Side-chain changes in a minibinder against a Dietzia protein

The target was the tetracyclin repressor-like C-terminal domain-containing protein from Dietzia.

Target sequence: MLVEALRTHGRRAPVVEASGSWEENLRALAHRLAEFAAGPVEGAIAAIMAGGQHPEFNQTVLDLWRPAMESRHRLVHVAAERGEVAEGLDLRTVVDTLLAPIIFTPLAMRRPMDAPEVDALVDLLLSGSRAW

Starting binder sequence: SKPTREEVIEELIEKVSDLFDESEAEDAAIRAELGPEHALEIYETITDKLKAKLAKILDKYDAKFKAADQ

A model of the two together, with the target as the first chain:
Amino acid sequence: MLVEALRTHGRRAPVVEASGSWEENLRALAHRLAEFAAGPVEGAIAAIMAGGQHPEFNQTVLDLWRPAMESRHRLVHVAAERGEVAEGLDLRTVVDTLLAPIIFTPLAMRRPMDAPEVDALVDLLLSGSRAW
Amino acid sequence: SKPTREEVIEELIEKVSDLFDESEAEDAAIRAELGPEHALEIYETITDKLKAKLAKILDKYDAKFKAADQ
């Protein structure tokens, strides 16, 4: 029931289409997630989750975010099929490494990651994940 | 009579929905008034206020849920 209320108010994390190159998809995901995490409602939700005092609320938010978290399978699958990333990389870990600071910065530093910071993070991960 | 657990949950959903709507309207109004230069200050103010209100609502309804008829 609480999941439905949160969904009605647009609290779903963004899902990104795997329609472009690895670079385009990763950059689009990063910017959309950073914009989502910059909202004051999402900041308050994250702070409540970190406090650990309401475990049923935390589980509800995680269930709401699951489709976006799982959309990584498509990004990873497409990039691997096209040979766009280095062989032997755990691409789920690469994507998670991008997402962690974008979600963490608003929570810990009480400010969203801005667009130049997001671009710098993406550029770092692209240099570490390219086939060449 | 005491509310059921389902009635407590429905009331919680309404309160959280109203709070989110109010907070987003306030955020939009302040951002329109002050402009993007103040974005960080607006974010911190609205987020802190919303966190405090949301925590109070959750605490209140946790207690109501425990007291409710099954």

All structures and binding outcomes here were computed predictions, with no experiment behind them.

The first mutant had valine in place of the binder's Ile13, alanine in place of Glu33 and lysine in place of Ala55. Ile13, in the first helix, had rested on target Met1 and Ala5, while the other two made little or no contact. For this variant, predicted affinity declined. It could not be placed reliably on the target, so no contacts explained the loss, and the start remained the running best.

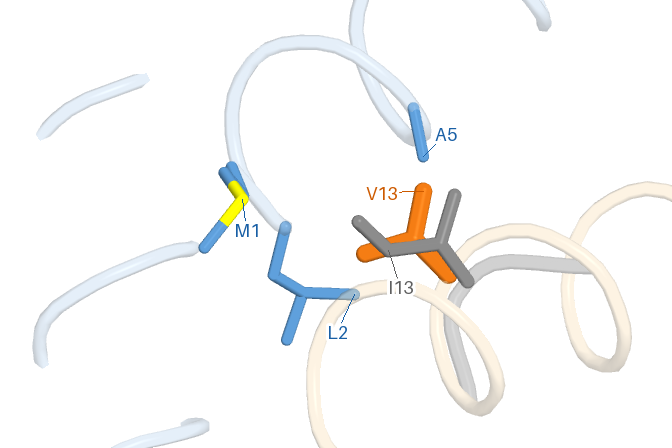
Valine (orange) in place of Ile13 (gray), laid onto the earlier design's pose, with target Met1, Leu2 and Ala5 (blue). Throughout, dashed lines are the polar contacts of just the one model drawn; the description keeps to bonds found in a majority of the models.

The next mutant altered the second helix, with lysine in place of Leu40, tyrosine in place of Asp48 and glycine in place of Leu54. On the target, Leu40 had touched Arg111, Asp48 had formed a salt bridge with Arg110, and Leu54 had grazed Ile48 and Phe57. Relative to the running best, modelled affinity decreased. No dependable binding geometry emerged. Removing a charge pair or putting flexible glycine into a helix could each have hurt.

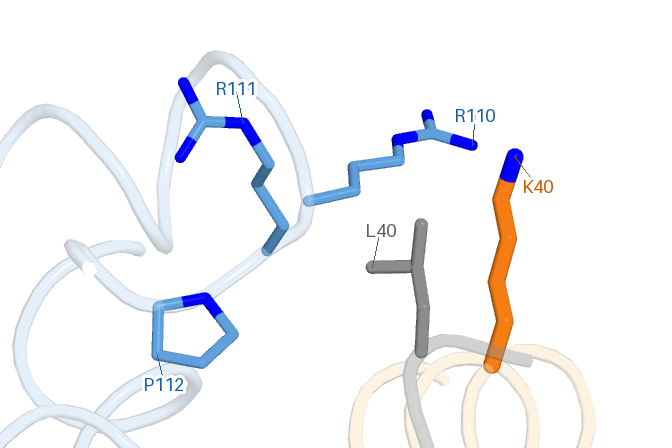
Lysine in place of Leu40, with target Arg110, Arg111 and Pro112.

Leucine in place of Phe20 came with threonine in place of Ile46 and glutamine in place of Ala55. Phe20 had lain against target Leu6, His9 and Val41, and Ile46 against Pro40, while Ala55 hardly reached the target. The combination was predicted to be a setback. Its position on the target was uncertain, though shrinking two hydrophobic side chains was a plausible cause.

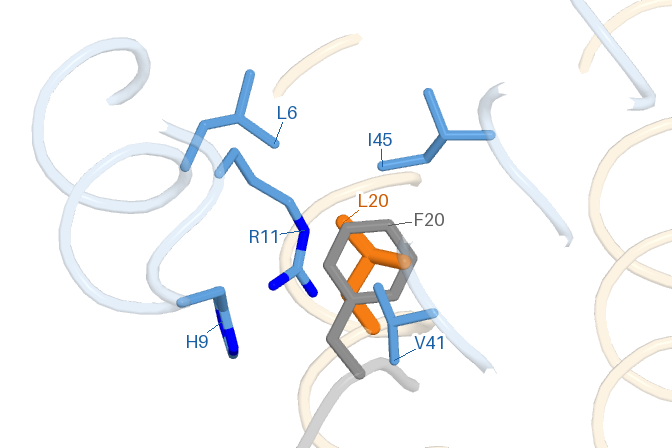
Leucine in place of Phe20, with target Leu6, His9, Val41 and Ile45.

Another mutant put arginine in place of Ile9 and methionine in place of Leu12, both in the first helix. Ile9 had touched target Met1, and Leu12 had no consistent partner. Predicted target binding was greatly enhanced, and this mutant became the running best. Arg9 formed a salt bridge with target Glu56, as did binder Arg5, and Met12 settled against target Phe57. Binder Ile13 left target Ala5 for Leu6 and Thr60, while Ser17 released target His9. Charge pairing beside a hydrophobic contact probably anchored this end of the helix, though neither change could be credited alone.

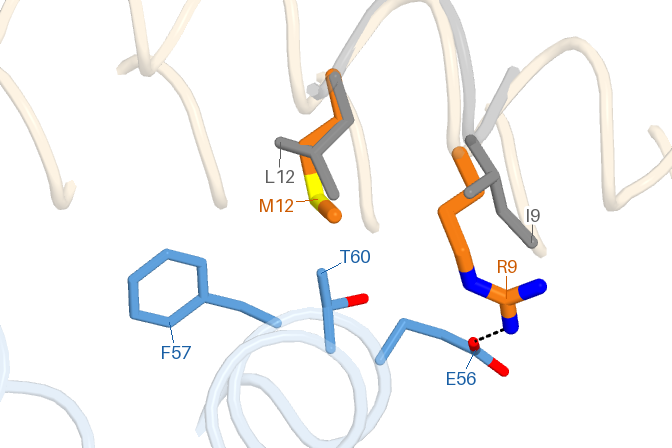
Arginine in place of Ile9 and methionine in place of Leu12, with the old binder laid onto the new pose beside target Glu56, Phe57 and Thr60.

On that background came isoleucine in place of Val16, arginine in place of Asp27 and alanine in place of Asp62. On the target, Val16 had brushed Phe57, Asp27 had touched Pro40, and Asp62 had hydrogen-bonded to His54. Where these changes were made, computed affinity fell sharply. The binder shifted: Ile16 met target Phe57 as Met12 lost it, Arg27 scarcely reached Pro40, and Ala62 had no partner. Crowding near Phe57 or the missing hydrogen bond may have contributed.

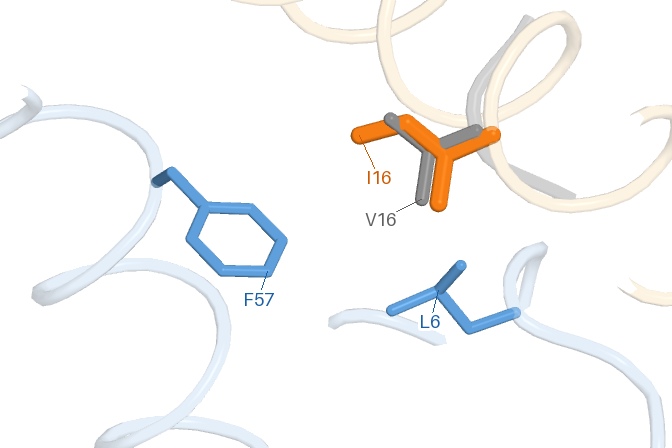
Isoleucine in place of Val16, with target Leu6 and Phe57.

Glutamate in place of Leu40 was paired with serine in place of Leu58. Leu40 had contacted target Arg111, and Leu58 had covered target His54 and Phe57. For this variant, predicted affinity declined steeply. Glu40 still reached Arg111, but Ser58 kept only His54. The likelier culprit was the small, polar serine, a poor partner for an aromatic ring.

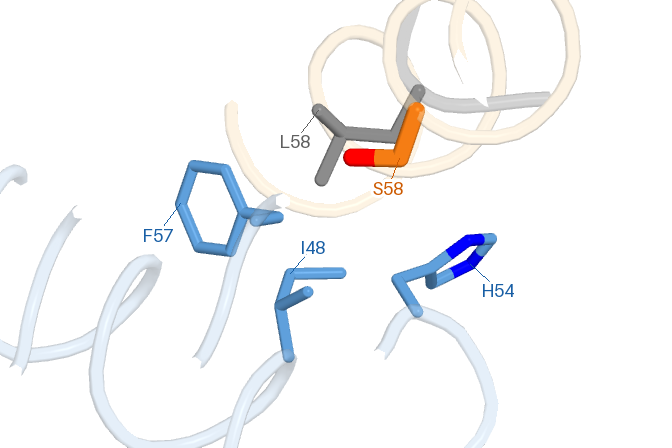
Serine in place of Leu58, with target Ile48, His54 and Phe57.

A single change put glutamine in place of Asp62, the hydrogen-bond partner of target His54. Compared with the running best, expected affinity was maintained. Gln62 bonded to the backbone of target Gln53, and binder Asp59 took over His54. The polar contacts apparently compensated for one another, and the change was not kept.

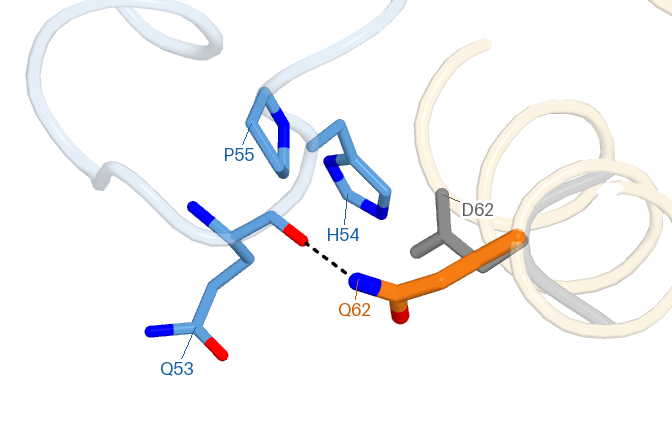
Glutamine in place of Asp62, with target Gln53, His54 and Pro55.

Next came arginine in place of Glu44, a second-helix residue that had leaned on target Arg110. This was predicted to be an improvement and was carried forward. Arg44 kept that contact and hydrogen-bonded to the backbone of target Met109 and Arg110. Unlike glutamate, arginine can donate hydrogen bonds to backbone carbonyls, which seemingly outweighed bringing two positive charges together.

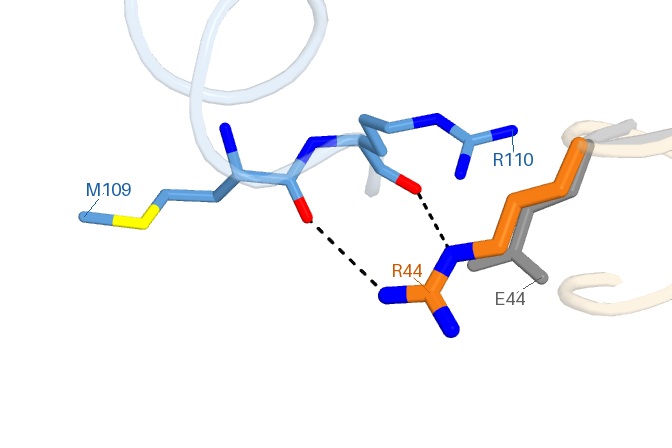
Arginine in place of Glu44, with target Met109 and Arg110.

Glutamine in place of Lys51 accompanied phenylalanine in place of Leu58. Lys51 had lain along target Ala47 and Ile48, and Leu58 against target His54 and Phe57. In this mutant, modelled binding was greatly diminished. Both positions kept their partners, and Phe58 added Ile48, but in the first helix Arg5, Arg9 and Met12 lost their respective links to target Glu56, Thr60 and Phe57. The bulkier ring may have pushed that helix away.

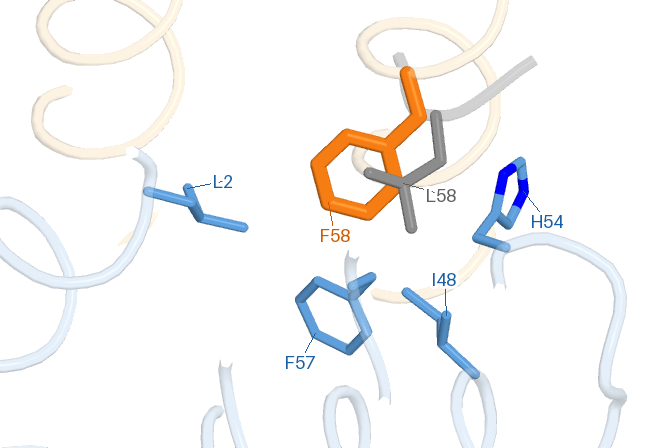
Phenylalanine in place of Leu58, with target Ile48, His54 and Phe57.

Leucine in place of Phe20 returned, now with methionine in place of Ala55. Phe20 had sat among target Leu6, Val41 and Ile45, and Ala55 had skimmed target Ile48 and His54. With these changes, predicted affinity slipped. Leu20 touched target Leu6, His9 and Val41 but missed Ile45. Met55 reached Ile48, while binder Leu54 lost target Phe57. Leucine perhaps filled the hydrophobic patch less well, although methionine could have shared the blame.

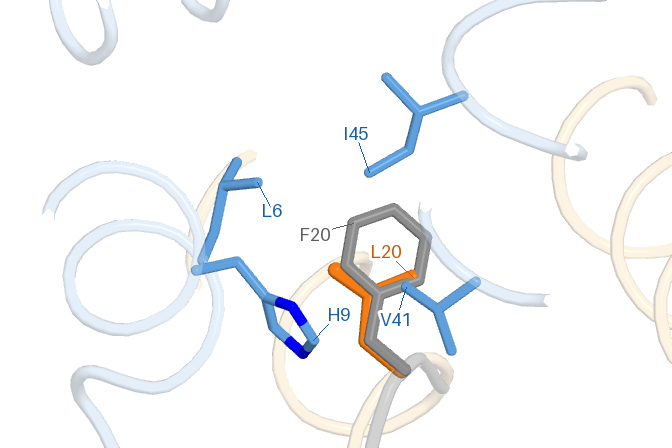
Leucine in place of Phe20, with target Leu6, His9, Val41 and Ile45.

The following mutant had glutamate in place of Asp27, phenylalanine in place of Tyr43 and valine in place of Leu50. On the target, Asp27 had touched Pro40; Tyr43 had touched Ala38, Arg110 and Pro112; and Leu50 had touched Val41 and Ala44. For this variant, computed affinity improved, and all three changes joined the running best. Phe43 added target Gly39, Pro40 and Pro106 to the tyrosine's partners, Glu27 stayed on Pro40, and Val50 kept only Ala44. Binder Thr47 gained a hydrogen bond to the Pro40 backbone. Closer seating around that proline may have explained the gain, which belonged to the set as a whole.

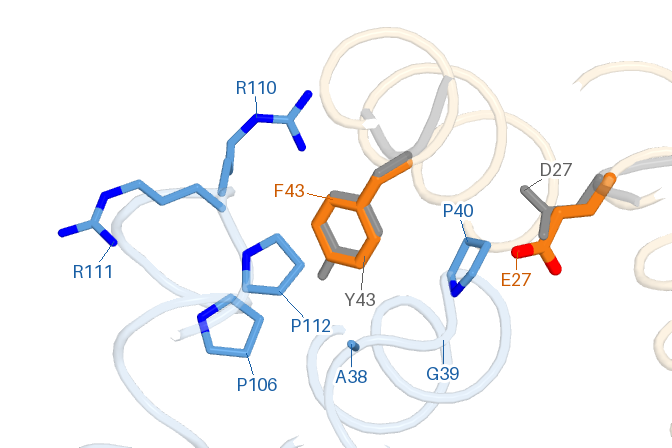
Phenylalanine in place of Tyr43 and glutamate in place of Asp27, with target Ala38, Gly39, Pro40, Pro106, Arg110 and Pro112.

Aromatic rings then entered the first helix: tyrosine in place of Ser17, tryptophan in place of Ser23 and phenylalanine in place of Arg31. The old residues had only brushed target Leu6, Val41 and Pro40, respectively. Against the running best, predicted affinity decreased. Tyr17 met target Arg11, the other rings found little to touch, and binder Ile13 and Phe20 lost target Leu6. These contacts did not single out a cause.

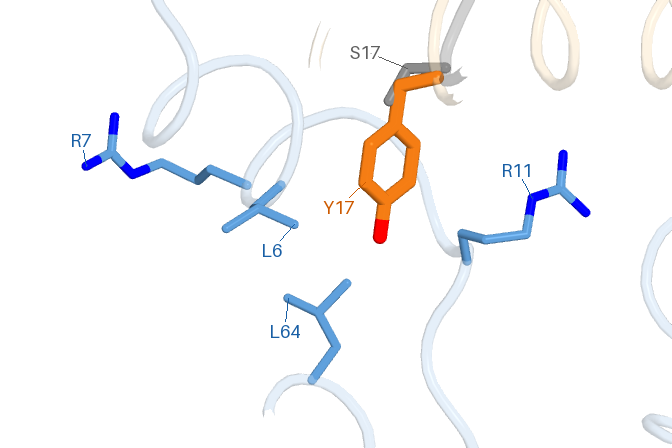
Tyrosine in place of Ser17, with target Leu6, Arg7, Arg11 and Leu64.

Alanine in place of Ser17 was combined with serine in place of Ile46 and isoleucine in place of Val50. On the target, Ser17 had grazed Leu6, Ile46 had touched Pro40, and Val50 had touched Ala44. The prediction was a wash, and nothing was kept. Ala17 met target Ala5, Ser46 stayed on Pro40, and Ile50 spread across Pro40, Val41 and Ala44. Binder Thr47 lost its bond to the target backbone, possibly offsetting the added packing.

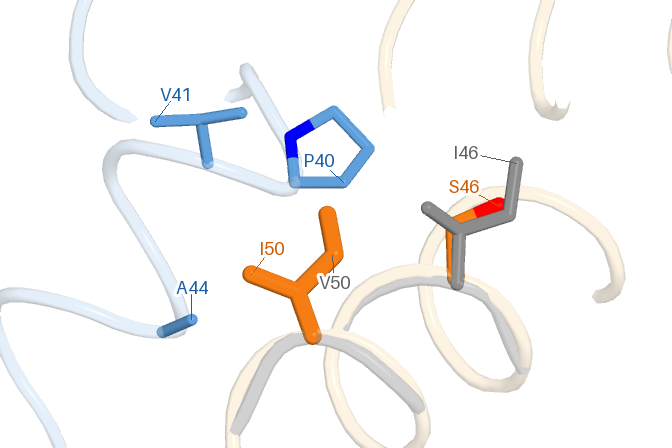
Isoleucine in place of Val50 and serine in place of Ile46, with target Pro40, Val41 and Ala44.

Arginine in place of Asp21 reversed the charge of a residue that had rested against target His9. Modelled binding was preserved, and the running best stood. Arg21 left His9 and only grazed target Leu2, suggesting that the original contact contributed little.

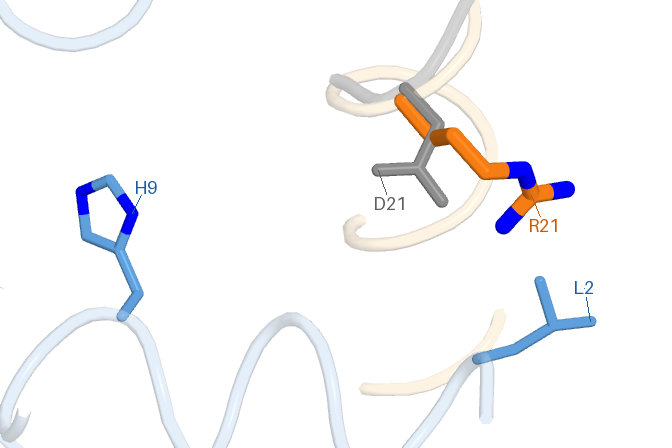
Arginine in place of Asp21, with target Leu2 and His9.

Another single change put proline in place of Arg9, which by then lay against target Thr60 and formed a salt bridge with target Asp63. Where this change was made, expected affinity dropped sharply. Pro9 made only glancing contact with target Leu2. Losing the charge pair probably mattered, and proline, lacking a backbone amide hydrogen, may also have disturbed the helix.

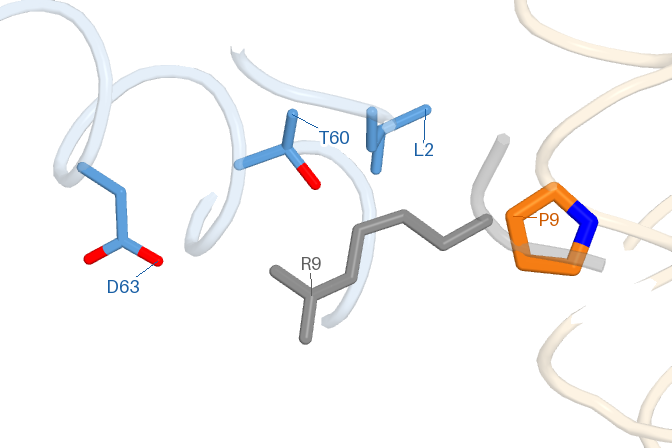
Proline in place of Arg9, with target Leu2, Thr60 and Asp63.

Phenylalanine in place of Thr47 followed. The threonine had touched target Pro40 and Gly43 and hydrogen-bonded to the Pro40 backbone. For this variant, predicted affinity held steady, and threonine stayed. The ring reached target Gly43, Ala44, Ala47, Leu107 and Arg110, so broader packing apparently just repaid the lost hydrogen bond.

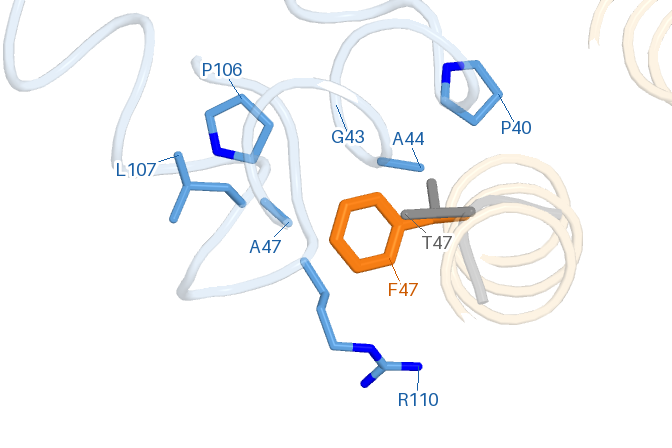
Phenylalanine in place of Thr47, with target Pro40, Gly43, Ala44, Ala47, Leu107 and Arg110.

Phenylalanine in place of Ser17 enlarged a residue that had hardly reached target Leu6. With the running best as reference, computed affinity was maintained, and the change was dropped. Phe17 contacted target Ala5, His9 and Leu64, while binder Ile13 and Phe20 lost target Leu6. This looked like an even exchange of packing.

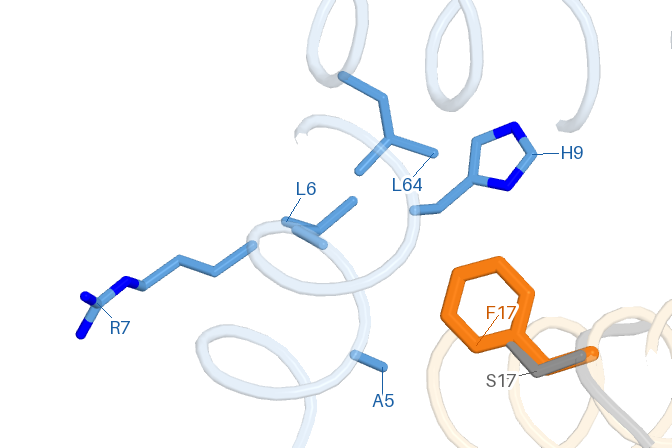
Phenylalanine in place of Ser17, with target Ala5, Leu6, His9 and Leu64.

Aspartate in place of Glu24 came with tyrosine in place of Phe43 and glutamine in place of Arg44. Glu24 had paired with target Arg11 while close to the like-charged Glu42, Phe43 had covered the patch around target Pro40 and Pro112, and Arg44 had bonded to the backbone of target Arg110. The set was predicted to make little difference and was not kept. Asp24 retained the salt bridge, Tyr43 lost only target Pro106, and Gln44 retained the backbone bond. Each replacement seemingly did its predecessor's main job.

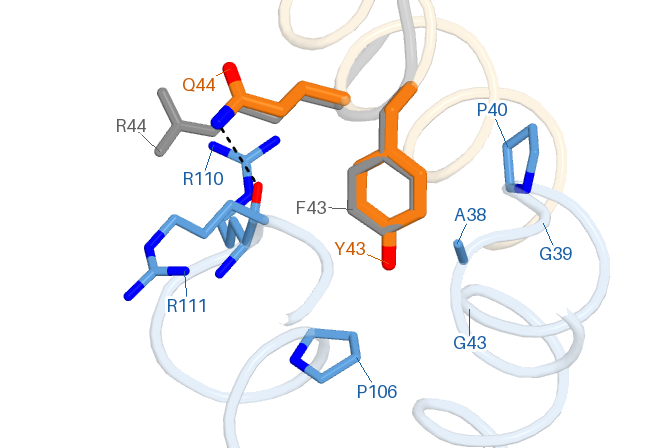
Tyrosine in place of Phe43 and glutamine in place of Arg44, with target Ala38, Pro40, Pro106 and Arg110.

Threonine in place of Asp21 was paired with valine in place of Phe65. Asp21 had touched target His9, and Phe65 had lain against target Glu56. In this mutant, predicted binding was diminished. Thr21 hydrogen-bonded to His9, but Val65 had no stable contact, and binder Met12 lost target Phe57. Since position 21 had tolerated arginine, losing the large ring at 65 was the likelier cause.

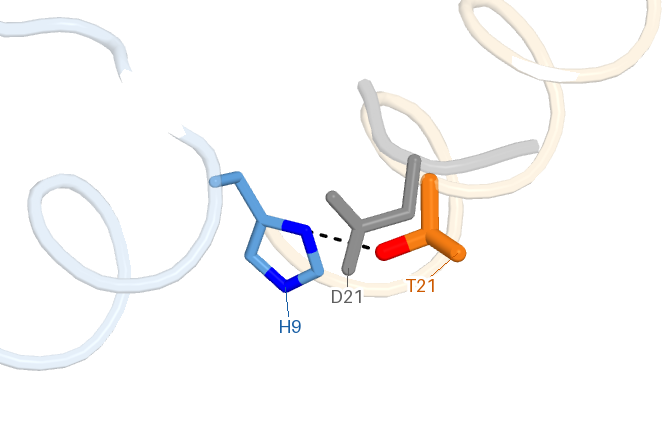
Threonine in place of Asp21, with target His9.

The best design overall, predicted to bind far better than the start, had arginine in place of Ile9, methionine in place of Leu12, glutamate in place of Asp27, phenylalanine in place of Tyr43, arginine in place of Glu44 and valine in place of Leu50.

Final binder sequence: SKPTREEVREEMIEKVSDLFDESEAEEAAIRAELGPEHALEIFRTITDKVKAKLAKILDKYDAKFKAADQ

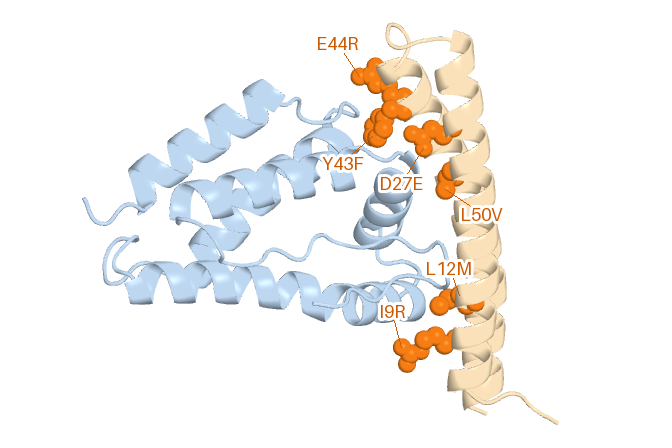
The whole final complex, with the target pale blue, the binder pale orange and side chains that differ from the start as orange spheres.

On the binder's first helix, the predictions favored arginines at 5 and 9 facing target Glu56 and Asp63, hydrophobic residues at 12 and 13 against target Phe57, Leu6 and Thr60, and phenylalanine at 20 among target Leu6, Val41 and Ile45. An acid at 24 paired with target Arg11.

On the second helix, they favored an aromatic ring at 43 between target Pro40 and Pro112, a hydrogen-bond donor at 44 for the backbone of target Arg110, and an acid at 48 for its side chain. Leucines at 54 and 58 and phenylalanine at 65 suited the region around target Glu56 and Phe57, although that evidence came from combined changes.

Binder positions 17, 21, 47 and 62 each accepted a single change without predicted gain, even when it added packing. The predictions disfavored proline at 9 and, within combined mutants, smaller residues at 20 or 65, serine or phenylalanine at 58, and several aromatic rings added together along the edge of the interface.